The target is a MarR family transcriptional regulator from Hyphomicrobiales.

Target sequence: MTRALNLQWHSLAFSAFIFHEIVDNPQEDETPQSRLKQIGMMSVLYIMHQGHQQLTLSNIVELTGLTRTGVTETIDPLVRRGLLTEKFVKNSMGRGKARQFDIAPQILEKLRSFQPDSNSEPSER

Starting minibinder sequence: DEVERKIRKALRKAERLAKKLKSEKDDEEMLEAFADIFATILFAEDQKRAIQIFFRLVDELDEEMNQ

The predicted pose of the binder on its target:
């Protein structure tokens, strides 16, 4: 099994898990399209995570092609749901602080229980 | 464009199911439609382009409903 195929399997498993988290827990005033967009956003953020990209607004805008507002309107509900966390980090290429997101650790922990024992993770928390 | 066609077809199916029925069978069909979308993205030669197609098409659906 190649590394690329293994990453694709985990990404599909993640998207199926996220589908249920969003569909089974509808938020007030959400449309079906908003939920589909949220599911897709989480799936793409997982791809970024697996590729070791920082989940900043700039990186997400660049990858998705959405406007900055379109990204924030999709991400803010995901933070409210507890599927993403947010922090402010120093911008390594500029001044000031940027919003950085992370996939909630409990979501990643649940997905790890489905992973084959082929990965190596040097960090512990 | 074959990537856009696949994504549009699956997305319209998912949207119709989300509006009409709330049964376990409909949830499974919605998941299958979304899995088709994401598999298309994952296996695309230009994954970034496929991602951008998905978000453009989702926004097009939203515009059609919120006239």
């Amino acid at each position: 099994m190649t590394r690329a195929l293994n990453l694709q399997w985990h990404s599909l498993a993640f998207s199926a898990f996220i589908f249920h988290e969003i569909v089974d827990n509808p938020q007030e005033d959400e449309t079906p399209q908003s939920r589909l967009k949220q599911i897709g956003m989480m799936s793409v953020l997982y791809i970024m995570h697996q590729g070791h990209q920082q989940l900043t607004l700039s990186n997400i805008v660049e990858l998705t092609g959405l406007t900055r507002t379109g990204v924030t309107e999709t991400i803010d509900p995901l933070v409210r749901r507890g599927l993403l966390t947010e922090k402010f980090v120093k911008n390594s290429m500029g001044r000031g602080k940027a919003r950085q997101f992370d996939i909630a650790p409990q979501i990643l922990e649940k997905l790890r229980s489905f992973q084959p024992d082929s990965n190596s993770e040097p960090s512990e928390r | 464009d074959e990537v856009e066609r696949k994504i549009r077809k699956a997305l319209r199916k998912a949207e119709r199911l989300a509006k009409k029925l709330k049964s376990e069978k409909d949830d499974e069909e919605m998941l299958e439609a979304f899995a088709d979308i994401f598999a298309t993205i994952l296996f695309a030669e230009d994954q970034k382009r496929a991602i951008q197609i998905f978000f453009r098409l989702v926004d097009e659906l939203d515009e059609e409903m919120n006239q």

Nothing here is measured: every structure and every outcome is a computed prediction.

## Trial 1

Q: Binder F55, on helix 3, lies against target K37, M41, V44, T64 and L66. Does F55->N make a better binder?

A: No, a far worse one is predicted, and the start remains the template. The binder can no longer be placed reliably, probably because a small polar amide cannot replace a ring in this largely hydrophobic patch.

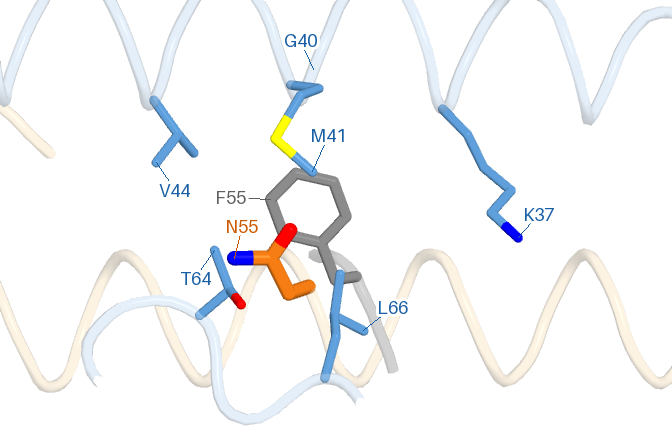
F55->N, with the old side chain gray, the new one orange and target residues, including M41, V44 and L66, blue. In every panel, a dashed line is a polar contact in that particular model; the text goes by what most predictions agree on, which may be fewer bonds.

## Trial 2

Q: Binder E45, in a loop, and E63, on helix 3, make no lasting target contact. Do E45->D and E63->K enhance affinity?

A: No, predicted affinity is comparable, and the template stays. Neither replacement engages the target, which likely explains why.

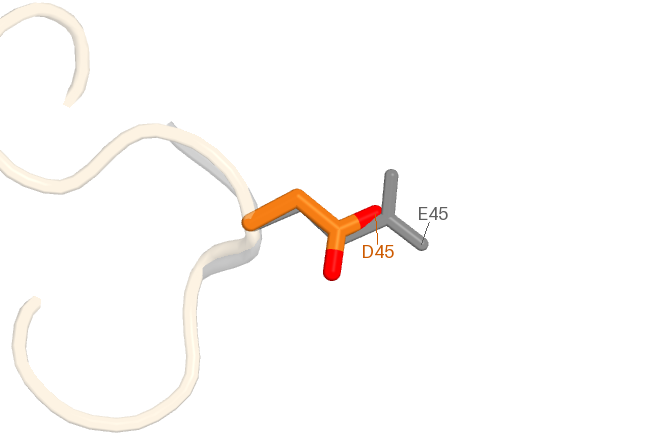
E45->D, with no target residue near enough to draw.

## Trial 3

Q: Binder E15, on helix 1, hydrogen-bonds to target Q33; F38, on helix 2, touches target S43 and I47. Would E15->A with F38->Y disrupt binding?

A: No, modelled binding looks undisturbed, and the template stays. Y38 adds a hydrogen bond to target S11, while A15 loses the one to Q33, so gains and losses may cancel.

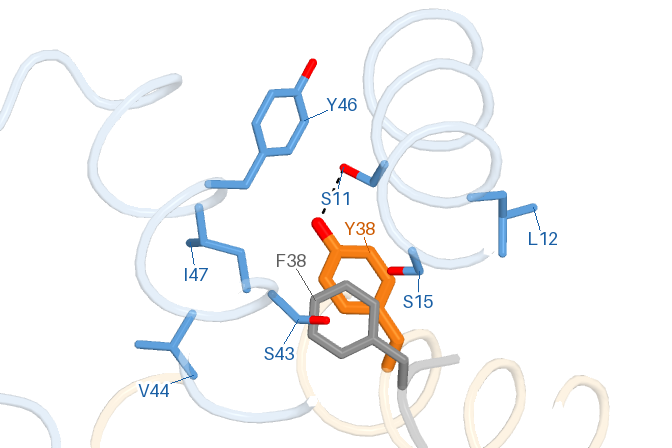
F38->Y beside target S11, S43 and I47.

## Trial 4

Q: On binder helix 2, A35 grazes target L12, and F38 meets target S43 and I47. A35->L with F38->M: keep or toss?

A: Keep; predicted binding improves, and this becomes the template. L35 reaches target A16, while M38 retains S43. Leucine may fill space that alanine leaves empty, but neither mutation is tested alone.

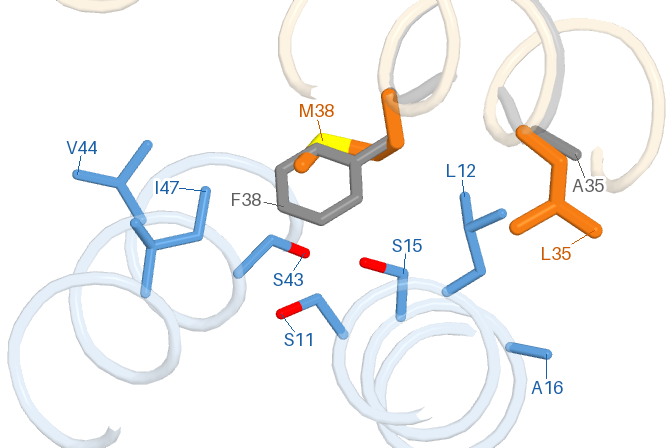
A35->L and F38->M with target L12, A16, S43 and I47.

## Trial 5

Q: Binder L42 touches target Q8, S11, L12 and I47, with a backbone hydrogen bond to Q8, which binder F43 also contacts. Do L42->R and F43->Y make a better binder?

A: No, the prediction is about the same, so the template stands. R42 hydrogen-bonds to target Q50 and Y43 to target Q8, perhaps offsetting the lost leucine packing.

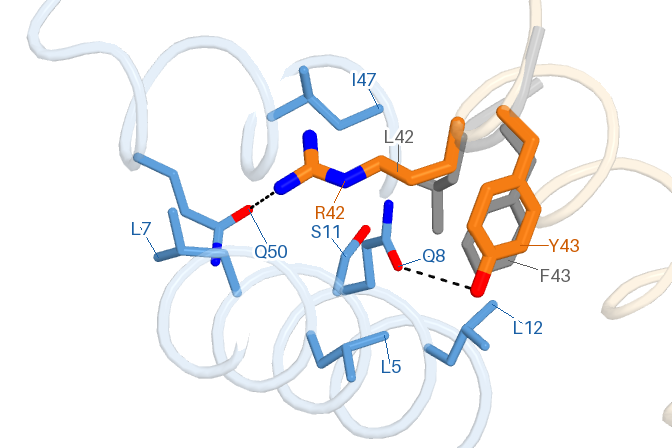
L42->R and F43->Y near target Q8, L12 and Q50.

## Trial 6

Q: Binder D27 sits near the like-charged target D24. Binder Q52 hydrogen-bonds to the backbone of target E62 and L63 and rests against T64 and G65. Do D27->N and Q52->E enhance affinity?

A: No, computed affinity is comparable, and neither is kept. Both new residues only skim the target. Relief of repulsion at 27 may balance the hydrogen bonds lost at 52.

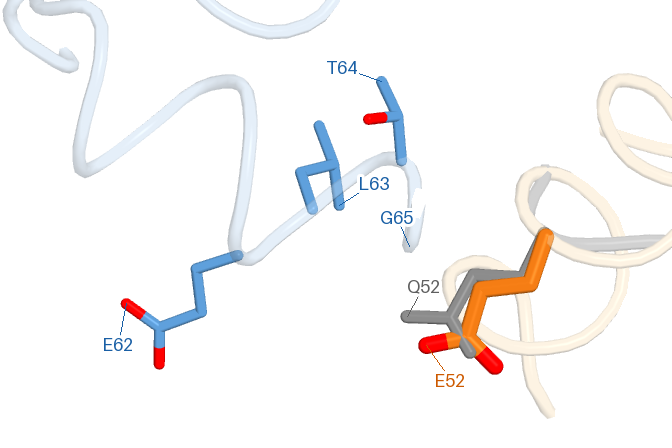
Q52->E beside target E62, L63, T64 and G65.

## Trial 7

Q: Binder D27 still faces target D24, and binder Q52 the target stretch from E62 to G65. Would D27->K with Q52->R disrupt binding?

A: No, predicted binding is enhanced, and both join the template. K27 forms a salt bridge with target D24 and touches F19 and V23. R52 forms one with target E62 and still bonds to its backbone. Opposite charges plausibly help, though this pair cannot show which position matters.

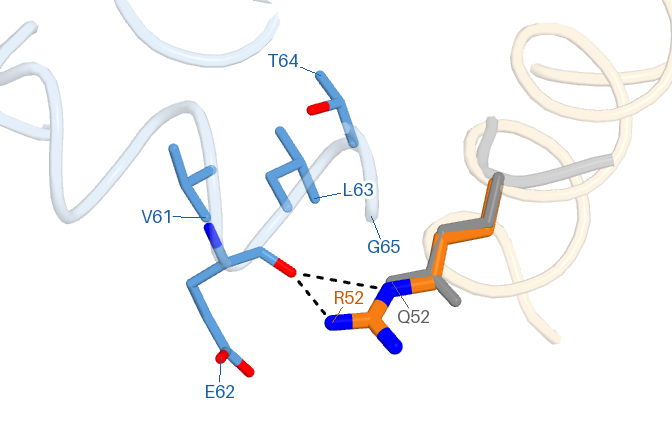
Q52->R with target E62, T64 and G65.

## Trial 8

Q: Binder A14, on helix 1, touches target L36. A14->L: keep or toss?

A: Either. Predicted binding is unaffected, and the template retains alanine. Leucine meets the same L36, so its extra bulk apparently finds little more to do.

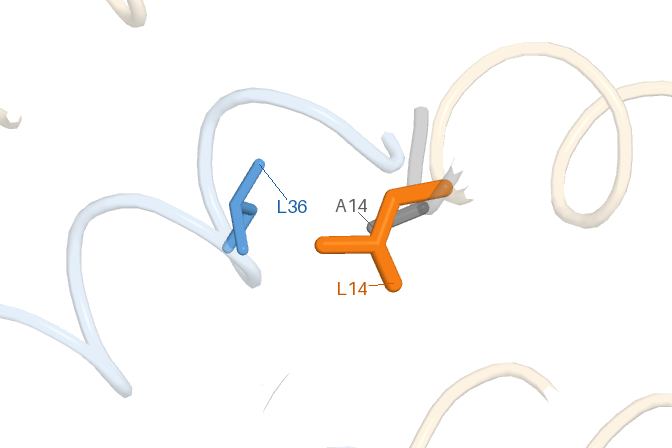
A14->L next to target L36.

## Trial 9

Q: Binder M30, on helix 2, rests against target F19 and L36. Does M30->V make a better binder?

A: No, a worse one is predicted, so M30 stays. Valine retains F19 but loses L36, and binder K27 slips off F19. The short, branched side chain probably lacks methionine's flexible reach.

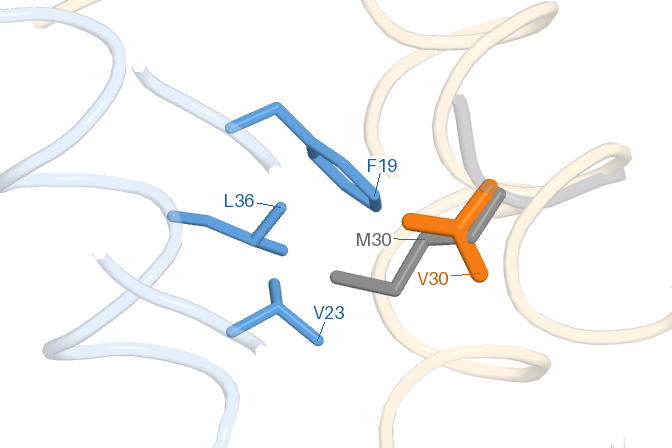
M30->V with target F19, V23 and L36.

## Trial 10

Q: Binder R52 has a salt bridge and a backbone hydrogen bond with target E62, and touches T64 and G65. Does reverting it, R52->Q, enhance affinity?

A: No, expected affinity is comparable, and R52 remains. Glutamine trades the salt bridge for a hydrogen bond to the backbone of target L63. This suggests that D27->K supplies most of the gain in trial 7.

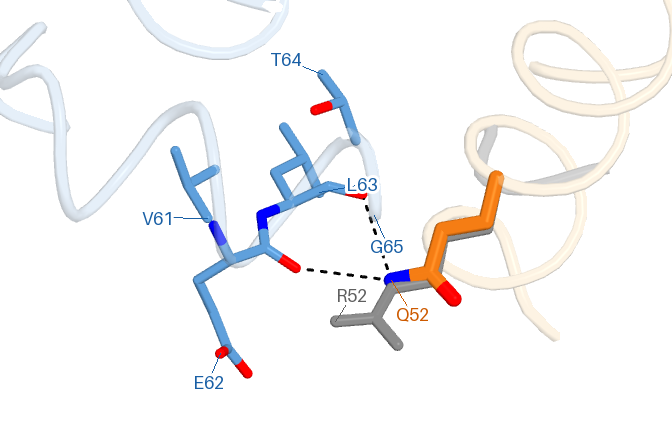
R52->Q alongside target E62, L63, T64 and G65.

## Trial 11

Q: Binder K19 brushes target P32, while binder K48 touches target L63 and forms a salt bridge with E62. Would K19->W with K48->I disrupt binding?

A: No, it looks undisturbed in the prediction, and the template stays. W19 lies against target T31 and P32, and I48 retains L63, but binder positions 48 and 52 both lose their bridges to E62. New packing may compensate for lost charge pairing.

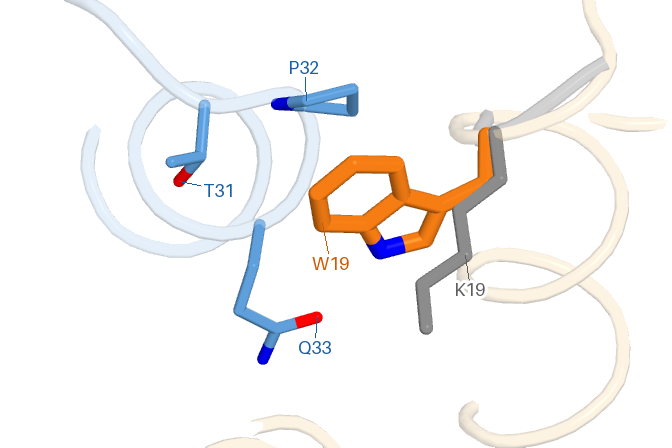
K19->W near target T31, P32 and Q33.

## Trial 12

Q: Binder M30 contacts target F19 and L36, and binder D59 forms a salt bridge with target K37. M30->F with D59->S: keep or toss?

A: Toss; modelled binding worsens. F30 retains both partners, while S59 loses the salt bridge, although binder D62 picks it up. A rigid ring may fit less well, or the substitute bridge may be poorer; the two effects are not separated.

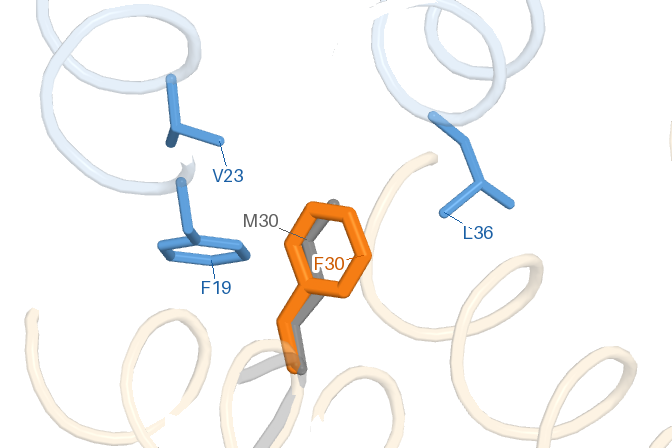
M30->F among target F19, V23 and L36.

## Trial 13

Q: In the template, binder E15 lies against target Q33 and L36. Does E15->V make a better binder?

A: No, it is predicted to be much the same, and E15 stays. Valine touches the same residues, so removing the charge alone seems insufficient.

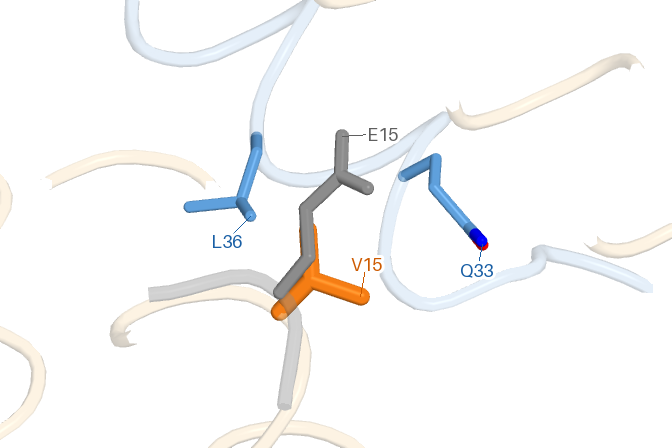
E15->V beside target Q33 and L36.

## Trial 14

Q: Take binder E15 again, against target Q33 and L36. Does E15->L enhance affinity?

A: Yes, predicted affinity is enhanced, and L15 enters the template. Its partners are unchanged, but binder K19 now settles against target P32, and binder D59 hydrogen-bonds to target Q33. Leucine reaches farther than alanine or valine and is nonpolar, unlike glutamate, so it may seat this region more snugly.

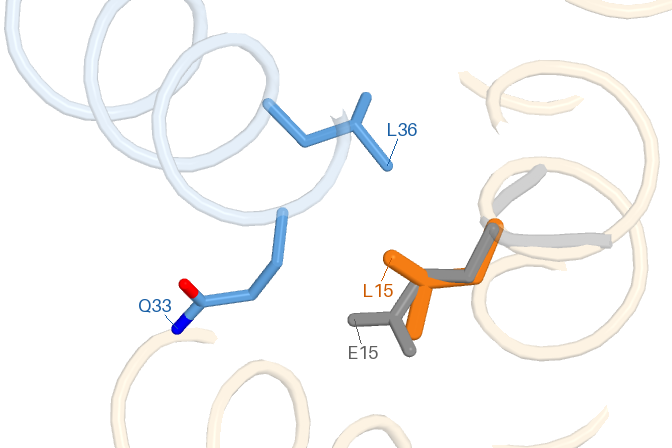
E15->L beside target Q33 and L36.

## Trial 15

Q: Binder L21, in a loop, grazes target V23, and A39, on helix 2, just reaches target L12. Would L21->Y with A39->W disrupt binding?

A: No, computed binding looks undisturbed, and the template stays. Y21 remains at the margin, while W39 leans on L12. The contacts do not explain why that added packing brings no gain.

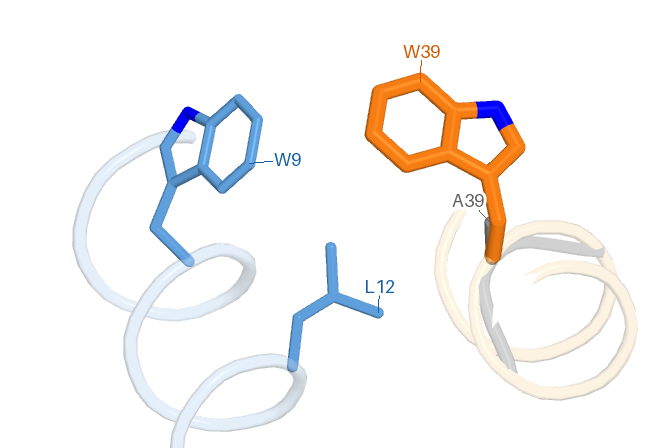
A39->W with target W9 and L12.

## Trial 16

Q: Binder L31, on helix 2, touches target A16 and F19; I51, on helix 3, touches target V44, L63 and T64. L31->D with I51->R: keep or toss?

A: Toss; predicted binding worsens greatly. D31 gains a hydrogen bond to target H20 but loses A16, and R51 retains only V44. Binder F34, M38 and K48 also lose packing. Burying charges against hydrophobic surface is the likely cost, though neither mutation can be blamed alone.

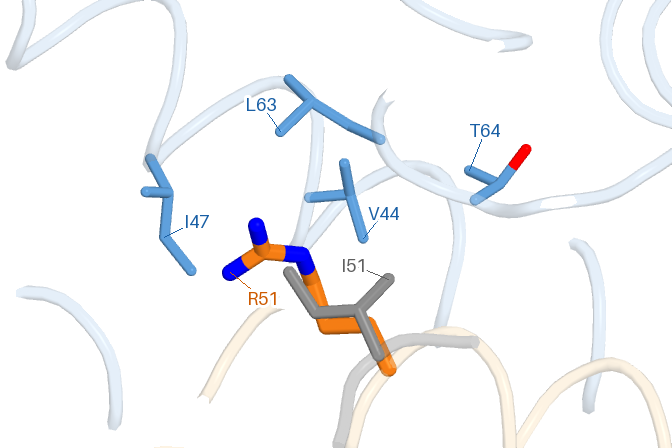
I51->R among target V44, I47, L63 and T64.

## What the target wants

The best design is the trial 14 variant, carrying E15->L, D27->K, A35->L, F38->M and Q52->R. It is predicted to bind far better than the start, with a confidently modelled interface.

Final sequence: DEVERKIRKALRKALRLAKKLKSEKDKEEMLEAFLDIMATILFAEDQKRAIRIFFRLVDELDEEMNQ

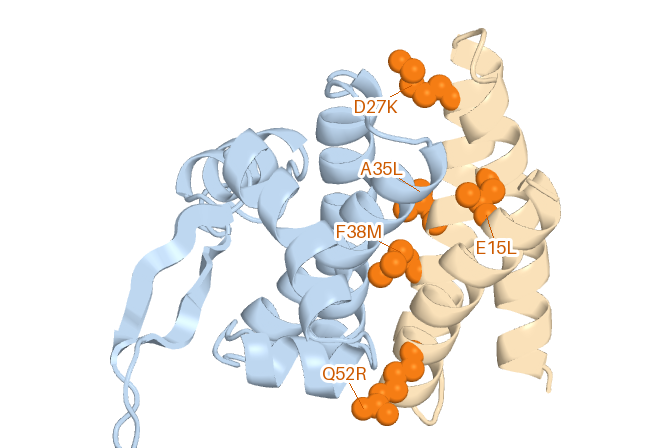
The final complex, with the target pale blue, the binder pale orange and side chains that differ from the start as orange spheres.

The predictions favor a hydrophobic face on binder helices 2 and 3. The clearest case is the F55 ring against target M41, V44 and L66. Nonpolar L31 and I51 are supported as a pair, as are L35 and M38, and flexible M30 suits the span between target F19 and L36.

Around that face, they favor leucine at binder position 15, against target Q33 and L36, and lysine at 27, opposite target D24. Binder position 52 accepts glutamine or arginine, both able to hydrogen-bond to the target backbone, and binder D59 may be worth retaining for target K37.

They disfavor a small polar residue at binder position 55, charges at 31 and 51 together, and shortening 30 to valine. The bulkier residues tried at 14, 19, 21 and 39 bring no evident predicted benefit.